Biochemist: The target is a bacterial DUF86 domain-containing protein: MPIEPDDVVLNKAAIIERSLRRVREEYAADPELRNFTHIDAMTLNIERACQAAIDLALHVVSVRHLGMPQSSGDAFKLLNRAGLLSVKISAAMSSMTGFRNIAVHEYQDLSLEVLHSIAEAGWLDLVAFCREMGVEIRI

The starting nanobody is: QLQLVESGGGLVQAGGSMRLSCAASRNIDNYSVGWHRQAPGKQRELVAKIYGSVTWYADSVKGRFTISRDNTKNTVYLQMNSLKVEDTAVYYCAAHKLWSPLAYWGQGTQVTVSS

Predicted structure:
């Protein structure tokens, strides 16, 4: 099922990779999430990785003519329907778009518990997304 | 809706071992599953959690507790070894949907460690 990624897919995956490395680095420096400098850097890089994943998905939907997404989360559903993304990862990416919308829209509603879960485990969903899109990234 | 049922708690002597089970009513692949505990008069604390093969442990239990999952049974286990009196608490299983504050909790199982 692997398809050769184009330059846009490769570029977006590289952004995801760099951003996730920074998330892990900042989390390792402040695992109890007590230092606003580390939290802010971590949060910024989570948002960058999420946006790059959304942009990657939208790009593939467009160049493959997979339909008209009505939202960022819809892009991942279209990839799943086309057989390019597993049900598990499509569901994970839809949850990620929900987080990204809250982080952009409702600053005070960011939960430290959600940030913990992303830094501990949620980043793996983005690694798996890149792999299913044909790109191995290293964290 | 996801339902979680804990089992395996009870009375054990200090130095002993006990295994807790958290059975989920359906597939939990997209959830981080953790064990929390609450001792009398204290706040609930996360003890261990697992997502896929990635685990995390609180410092107070590292080396003594092991979390694992059996995806064929939708069940998460907490193996507790070298138990201490301060491990006495109600232990709760929780499943957290990643990227979201959405969580489901079990009703808890009592663990009592006597000296």
């Amino acid at each position: 099922m692997p398809i050769e990624p184009d330059d846009v897919v490769l570029n977006k995956a590289a952004i995801i990779e760099r951003s996730l490395r920074r998330v892990r680095e900042e989390y390792a420096a402040d695992p109890e999430l007590r230092n606003f400098t580390h939290i802010d850097a971590m949060t910024l890089n989570i948002e960058r990785a999420c946006q790059a994943a959304i942009d990657l998905a939208l790009h593939v939907v467009s160049v493959r003519h997979l339909g008209m997404p009505q939202s960022s989360g819809d892009a991942f559903k279209l990839l799943n329907r086309a057989g390019l993304l597993s049900v598990k990862i499509s569901a994970a990416m839809s949850s990620m778009t929900g987080f990204r919308n809250i982080a952009v829209h409702e600053y005070q509603d960011l939960s430290l518990e959600v940030l913990h879960s992303i830094a501990e485990a949620g980043w793996l969903d983005l690694v798996a997304f890149c792999r299913e899109m044909g790109v191995e990234i290293r964290i | 809706q996801l339902q979680l049922v804990e089992s395996g708690g009870g009375l054990v002597q200090a130095g002993g071992s006990m295994r807790l089970s958290c059975a989920a009513s359906r597939n939990i692949d997209n959830y981080s599953v953790g064990w929390h505990r609450q001792a009398p008069g204290k706040q609930r604390e996360l003890v261990a959690k697992i997502y896929g093969s990635v685990t995390w442990y609180a410092d107070s239990v590292k080396g003594r507790f092991t979390i694992s999952r059996d995806n064929t049974k939708n069940t998460v286990y907490l193996q507790m070894n070298s138990l201490k009196v301060e491990d006495t608490a109600v232990y709760y299983c929780a499943a957290h949907k990643l990227w979201s504050p959405l969580a489901y909790w079990g009703q808890g199982t009592q663990v009592t460690v006597s000296s």

Structural biologist: However plausible they seem, the structures and binding effects here are predictions, not measurements.

Biochemist: Numbering sequentially along each chain, the first candidate is Tyr51Arg in the binder's CDR2. Is it predicted to gain or lose affinity?

Structural biologist: Predicted to lose affinity, so the starting design remains our baseline. Tyr51 rests against the target's Ala121, Leu124 and Asp125 and hydrogen-bonds to that aspartate. Arginine could in principle pair with the acid, but this variant cannot be placed reliably. Perhaps a flexible chain substitutes poorly for a flat ring.

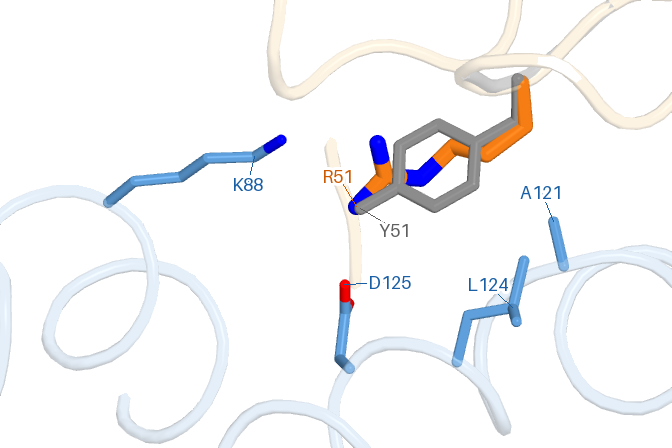
Tyr51Arg overlaid on the baseline pose, with the old side chain gray, the new one orange, and target Lys88, Ala121, Leu124 and Asp125 blue. Throughout, dashed lines are the polar contacts of just the one model drawn; the text counts only contacts that most of the models share.

Biochemist: What is the expected effect of Tyr51Leu?

Structural biologist: It is expected to diminish binding greatly. No dependable binding mode emerges. Leucine is hydrophobic, but it lacks both the ring and the hydroxyl that reaches target Asp125, so greasiness alone seems insufficient.

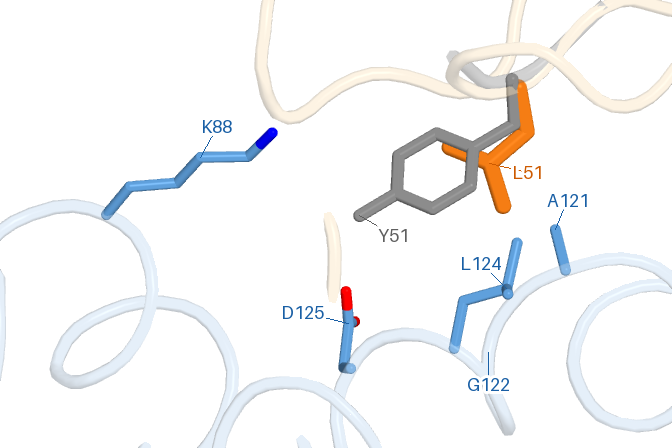
Tyr51Leu overlaid on the baseline pose, near target Ala121, Leu124 and Asp125.

Biochemist: In the model, does His96Tyr in CDR3 tighten or loosen the complex?

Structural biologist: It loosens the modelled complex considerably. His96 hydrogen-bonds to target Glu113. The longer tyrosine may not fit that polar contact, though the variant's placement is too uncertain to tell.

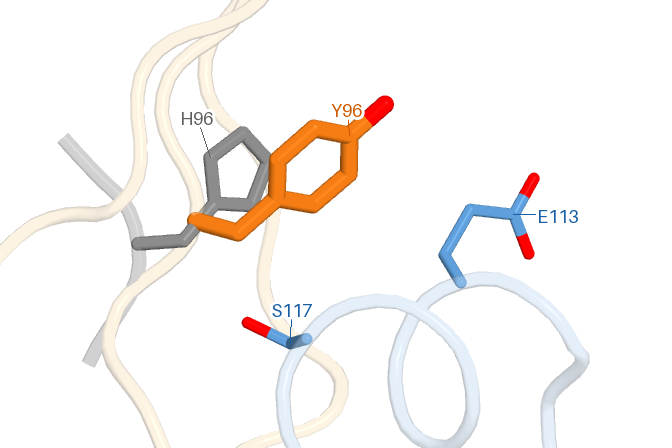
His96Tyr beside target Glu113 and Ser117.

Biochemist: Is Lys49Arg in CDR2 predicted to gain or lose affinity?

Structural biologist: Predicted to lose it. Lys49 lies against target Glu120, whereas the arginine variant has no trustworthy pose. The positive charge is retained, so the broader tip may be the difficulty.

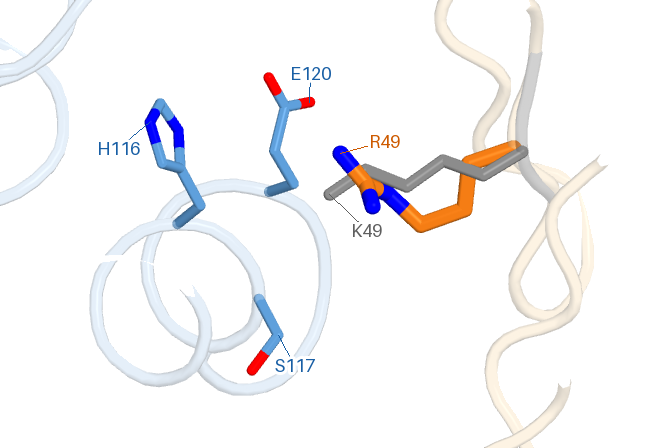
Lys49Arg overlaid on the baseline pose, near target His116, Ser117 and Glu120.

Biochemist: What should I expect from Pro101Ile in CDR3?

Structural biologist: Essentially no effect on predicted binding, so the baseline stays. Proline touches target Val114, while isoleucine meets target Ile102 in a shifted pose. The binder's Ser32 and Lys49 gain hydrogen bonds to target Ser117, but Tyr51 loses its bond to target Asp125, and both Tyr51 and binder Val54 leave target Leu124. The gains and losses may cancel.

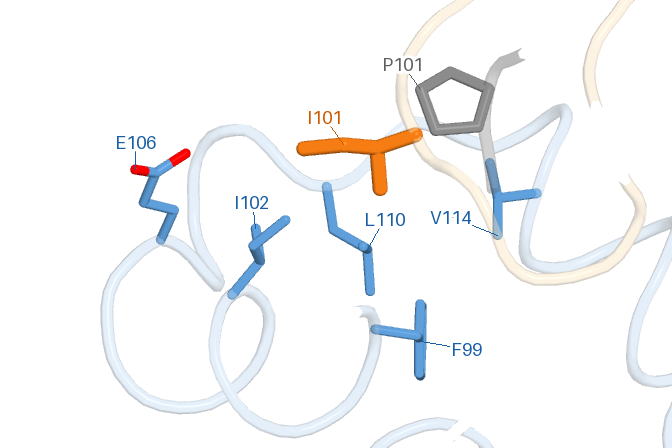
Pro101Ile with target Phe99, Ile102, Leu110 and Val114.

Biochemist: Does Trp56Tyr in CDR2 tighten or loosen the modelled complex?

Structural biologist: It loosens it in the model. Trp56 has no persistent contact with the target, and the tyrosine variant finds no convincing placement, so the contacts offer no explanation.

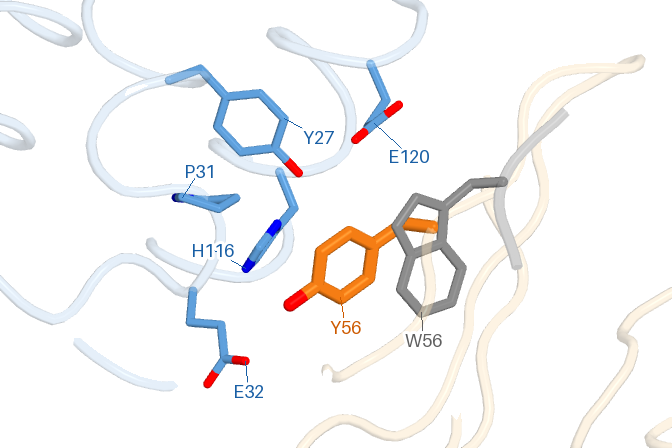
Trp56Tyr with target Tyr27, Pro31, Glu32, His116 and Glu120.

Biochemist: Is Tyr51Phe predicted to gain or lose affinity?

Structural biologist: Its predicted affinity falls sharply. Phenylalanine keeps the ring and removes only the hydroxyl, yet the pose becomes uncertain. That suggests the hydrogen bond to target Asp125 matters in the baseline's arrangement.

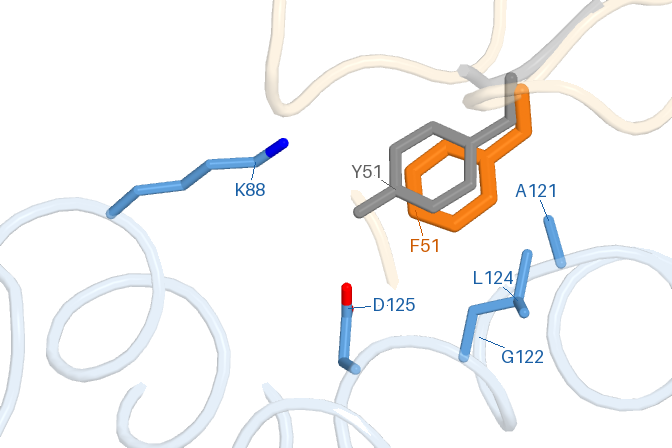
Tyr51Phe overlaid on the baseline pose, near target Lys88, Ala121, Leu124 and Asp125.

Biochemist: What is the expected effect of Trp56Ile?

Structural biologist: It is expected to enhance binding greatly, and this candidate becomes the baseline. Neither side chain holds a steady target contact, although binder Leu98 now packs against target Ser117. A compact, branched residue may let the neighboring loops settle better, but the contacts hardly account for so large a gain.

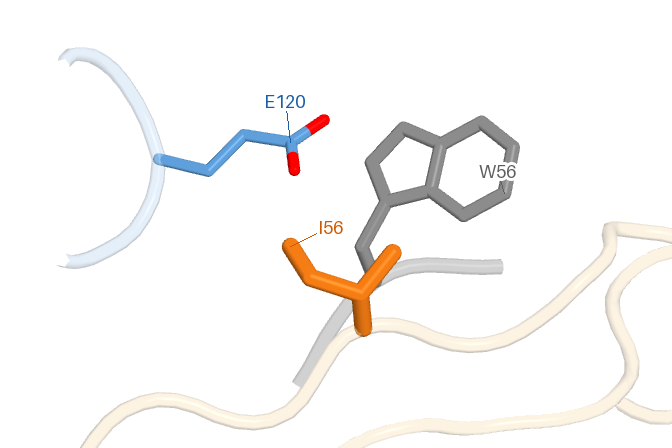
Trp56Ile near target Glu120.

Biochemist: With Ile56 in place, does Pro101Gln tighten or loosen the computed complex?

Structural biologist: It loosens the modelled complex. Glutamine keeps proline's contact with target Val114, adds packing against Ile102, Leu110 and Ser111, and hydrogen-bonds to the target's Ser111 and Asp109 backbone. However, the binder's Asp29 and Asn30 let go of target Lys88, Tyr51 leaves target Leu124, and binder Asp59 approaches the similarly charged target Glu32. Those costs appear to outweigh the local gains.

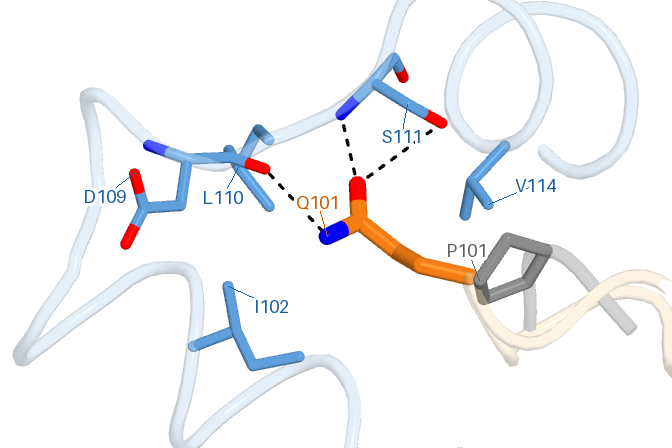
Pro101Gln with target Ile102, Asp109, Leu110, Ser111 and Val114.

Biochemist: Is Ser32Phe in CDR1 predicted to gain or lose affinity?

Structural biologist: Predicted to gain affinity, and the mutation joins Ile56 in the baseline. Serine has no lasting target contact, whereas phenylalanine lies across the target's Ser117, Glu120 and Ala121, plausibly covering surface that serine cannot reach. The binder's Asn30 and Tyr51 gain hydrogen bonds to target Lys88, and its Val54 meets target Ala121, though Tyr51 parts from target Leu124.

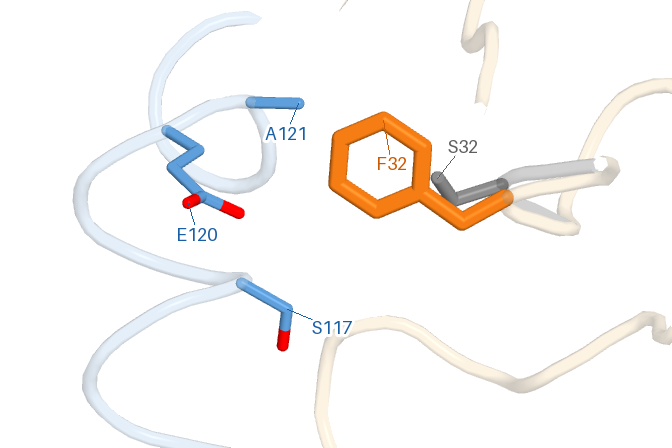
Ser32Phe with target Ser117, Glu120 and Ala121.

Biochemist: On that baseline, how is Tyr51Glu expected to affect binding?

Structural biologist: It is expected to diminish binding severely. Tyrosine bridges the target's Lys88 and Asp125, while glutamate keeps no stable contact, possibly because Asp125 repels it. The binder shifts, picking up target Glu113 and His116, while its Asp29 and Asn30 lose Lys88. Every replacement tried here fits a need for ring and hydroxyl together.

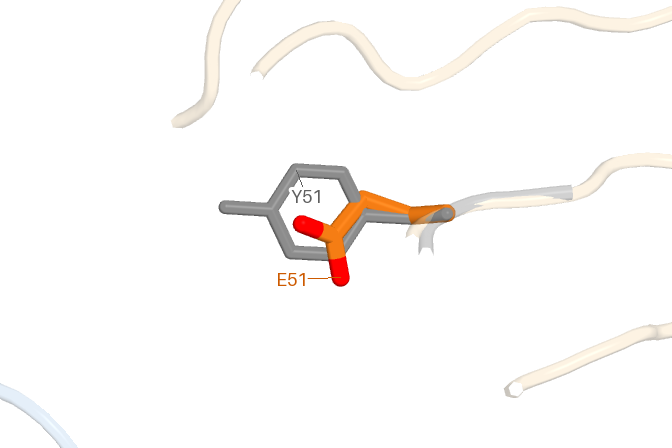
Tyr51Glu with the old binder overlaid on the new pose and no target residue close enough to draw.

Biochemist: In the model, does Leu98Asp in CDR3 tighten or loosen the complex?

Structural biologist: It loosens the predicted complex markedly. Leu98 nestles against the target's Ala121 and Gly122, and its backbone hydrogen-bonds to target Ser117. Aspartate retains only the Gly122 contact and brings a negative charge near target Asp125. New bonds from the binder's Lys49 and His96 to Ser117 apparently cannot compensate.

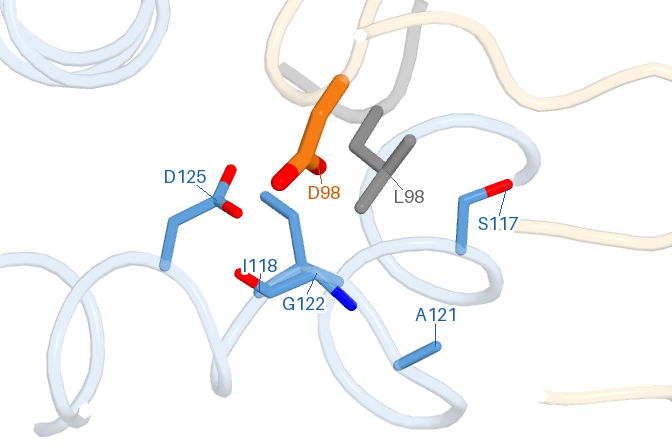
Leu98Asp with target Ser117, Ala121, Gly122 and Asp125.

Biochemist: Is Leu98Phe predicted to gain or lose affinity?

Structural biologist: Predicted to lose a great deal. The variant has no well-defined pose, so I can only infer that a rigid ring fits badly where leucine sits close to the target's small Ala121 and Gly122.

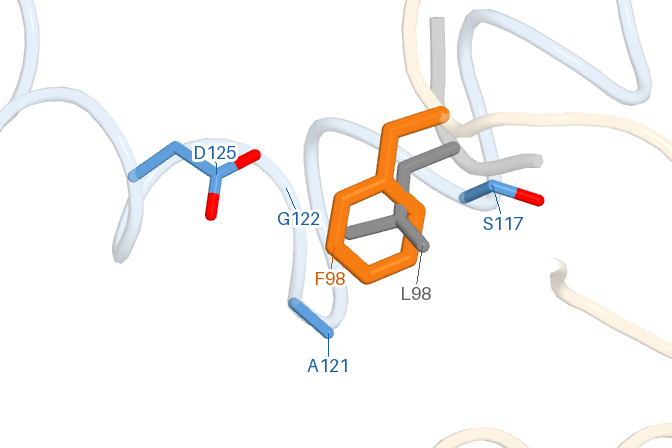
Leu98Phe with target Ser117, Ala121, Gly122 and Asp125.

Biochemist: And the expected effect of Leu98Tyr?

Structural biologist: Much weaker predicted binding. Again, no reliable arrangement replaces leucine's contacts with target Ala121 and Gly122. Adding a hydroxyl does not rescue the ring, consistent with a site that prefers leucine's size and shape.

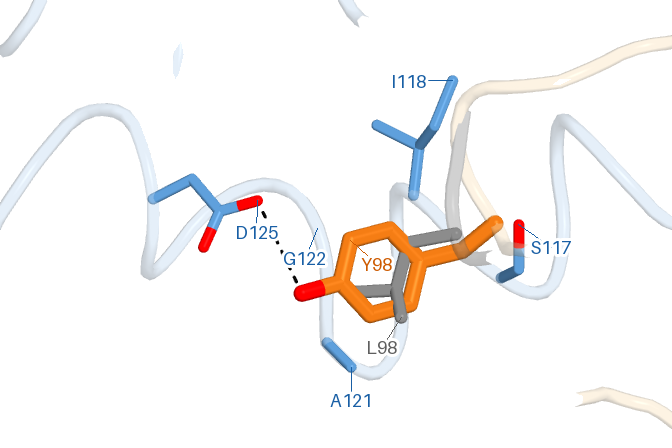
Leu98Tyr with target Ser117, Ile118, Ala121, Gly122 and Asp125.

Biochemist: In the model, does Trp99Tyr in CDR3 tighten or loosen the complex?

Structural biologist: It loosens the computed complex substantially. Tryptophan sits among the target's Cys50, Ser95, Met96, Phe99, Ile118, Gly122 and Leu126, a largely hydrophobic pocket between helices, and hydrogen-bonds to target Asp125. Tyrosine loses that bond along with Cys50, Gly122 and Leu126, so its smaller ring probably underfills the pocket. Binder Tyr51 and Leu98 also lose their respective bonds to target Lys88 and Ser117.

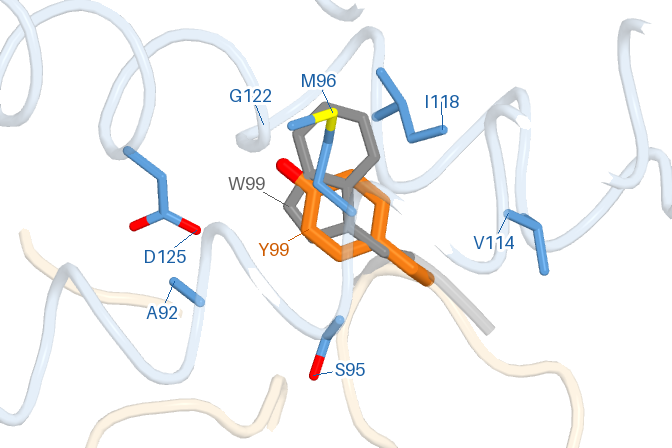
Trp99Tyr with target Ser95, Met96, Ile118, Gly122 and Asp125.

Biochemist: Is the candidate with the neighboring mutation Ser100Trp predicted to gain or lose affinity?

Structural biologist: The predicted loss is heavy. Serine only grazes target Val114. Tryptophan reaches target Gly98, while binder Asp29 loses its contact with target Lys88. The added bulk may disturb how CDR3 sits, though these modest changes do not fully explain the drop.

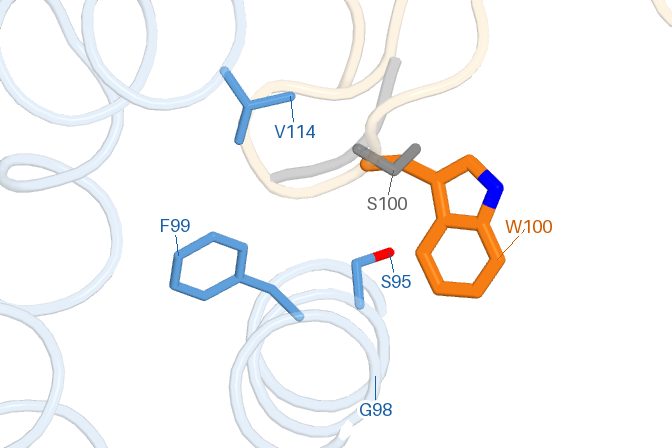
Ser100Trp with target Ser95, Gly98, Phe99 and Val114.

Biochemist: Which candidate comes out best overall?

Structural biologist: The one carrying Trp56Ile and Ser32Phe, which has a confidently modelled interface and is predicted to bind far better than the start: QLQLVESGGGLVQAGGSMRLSCAASRNIDNYFVGWHRQAPGKQRELVAKIYGSVTIYADSVKGRFTISRDNTKNTVYLQMNSLKVEDTAVYYCAAHKLWSPLAYWGQGTQVTVSS

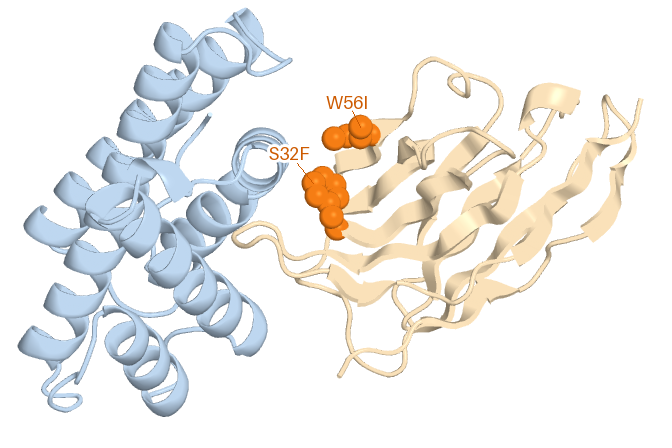
The whole final complex, with the target pale blue, the binder pale orange, and the Ser32Phe and Trp56Ile side chains as orange spheres.

Biochemist: So what does this target want from a binder?

Structural biologist: The predictions favor tryptophan at binder position 99 to fill the hydrophobic pocket, leucine at 98 against target Ala121 and Gly122, and tyrosine at 51 to bridge target Lys88 and Asp125. Around that core, they favor phenylalanine at 32, covering target Ser117, Glu120 and Ala121, and isoleucine over the aromatics tried at 56. In the final complex, Ile56 touches target Glu120, which also forms a salt bridge with binder Lys49. The binder's Asp29 and Asn30 hold target Lys88, and its Pro101 rests on target Val114, although isoleucine at 101 fares about equally well.

They disfavor acidic side chains near target Asp125, aromatic rings at binder position 98, a smaller ring at 99, tryptophan's bulk at 100, tyrosine at 96, arginine at 49 and removal of the Tyr51 hydroxyl. They also count against extra local contacts that come at the expense of the rest of the interface, as with glutamine at 101.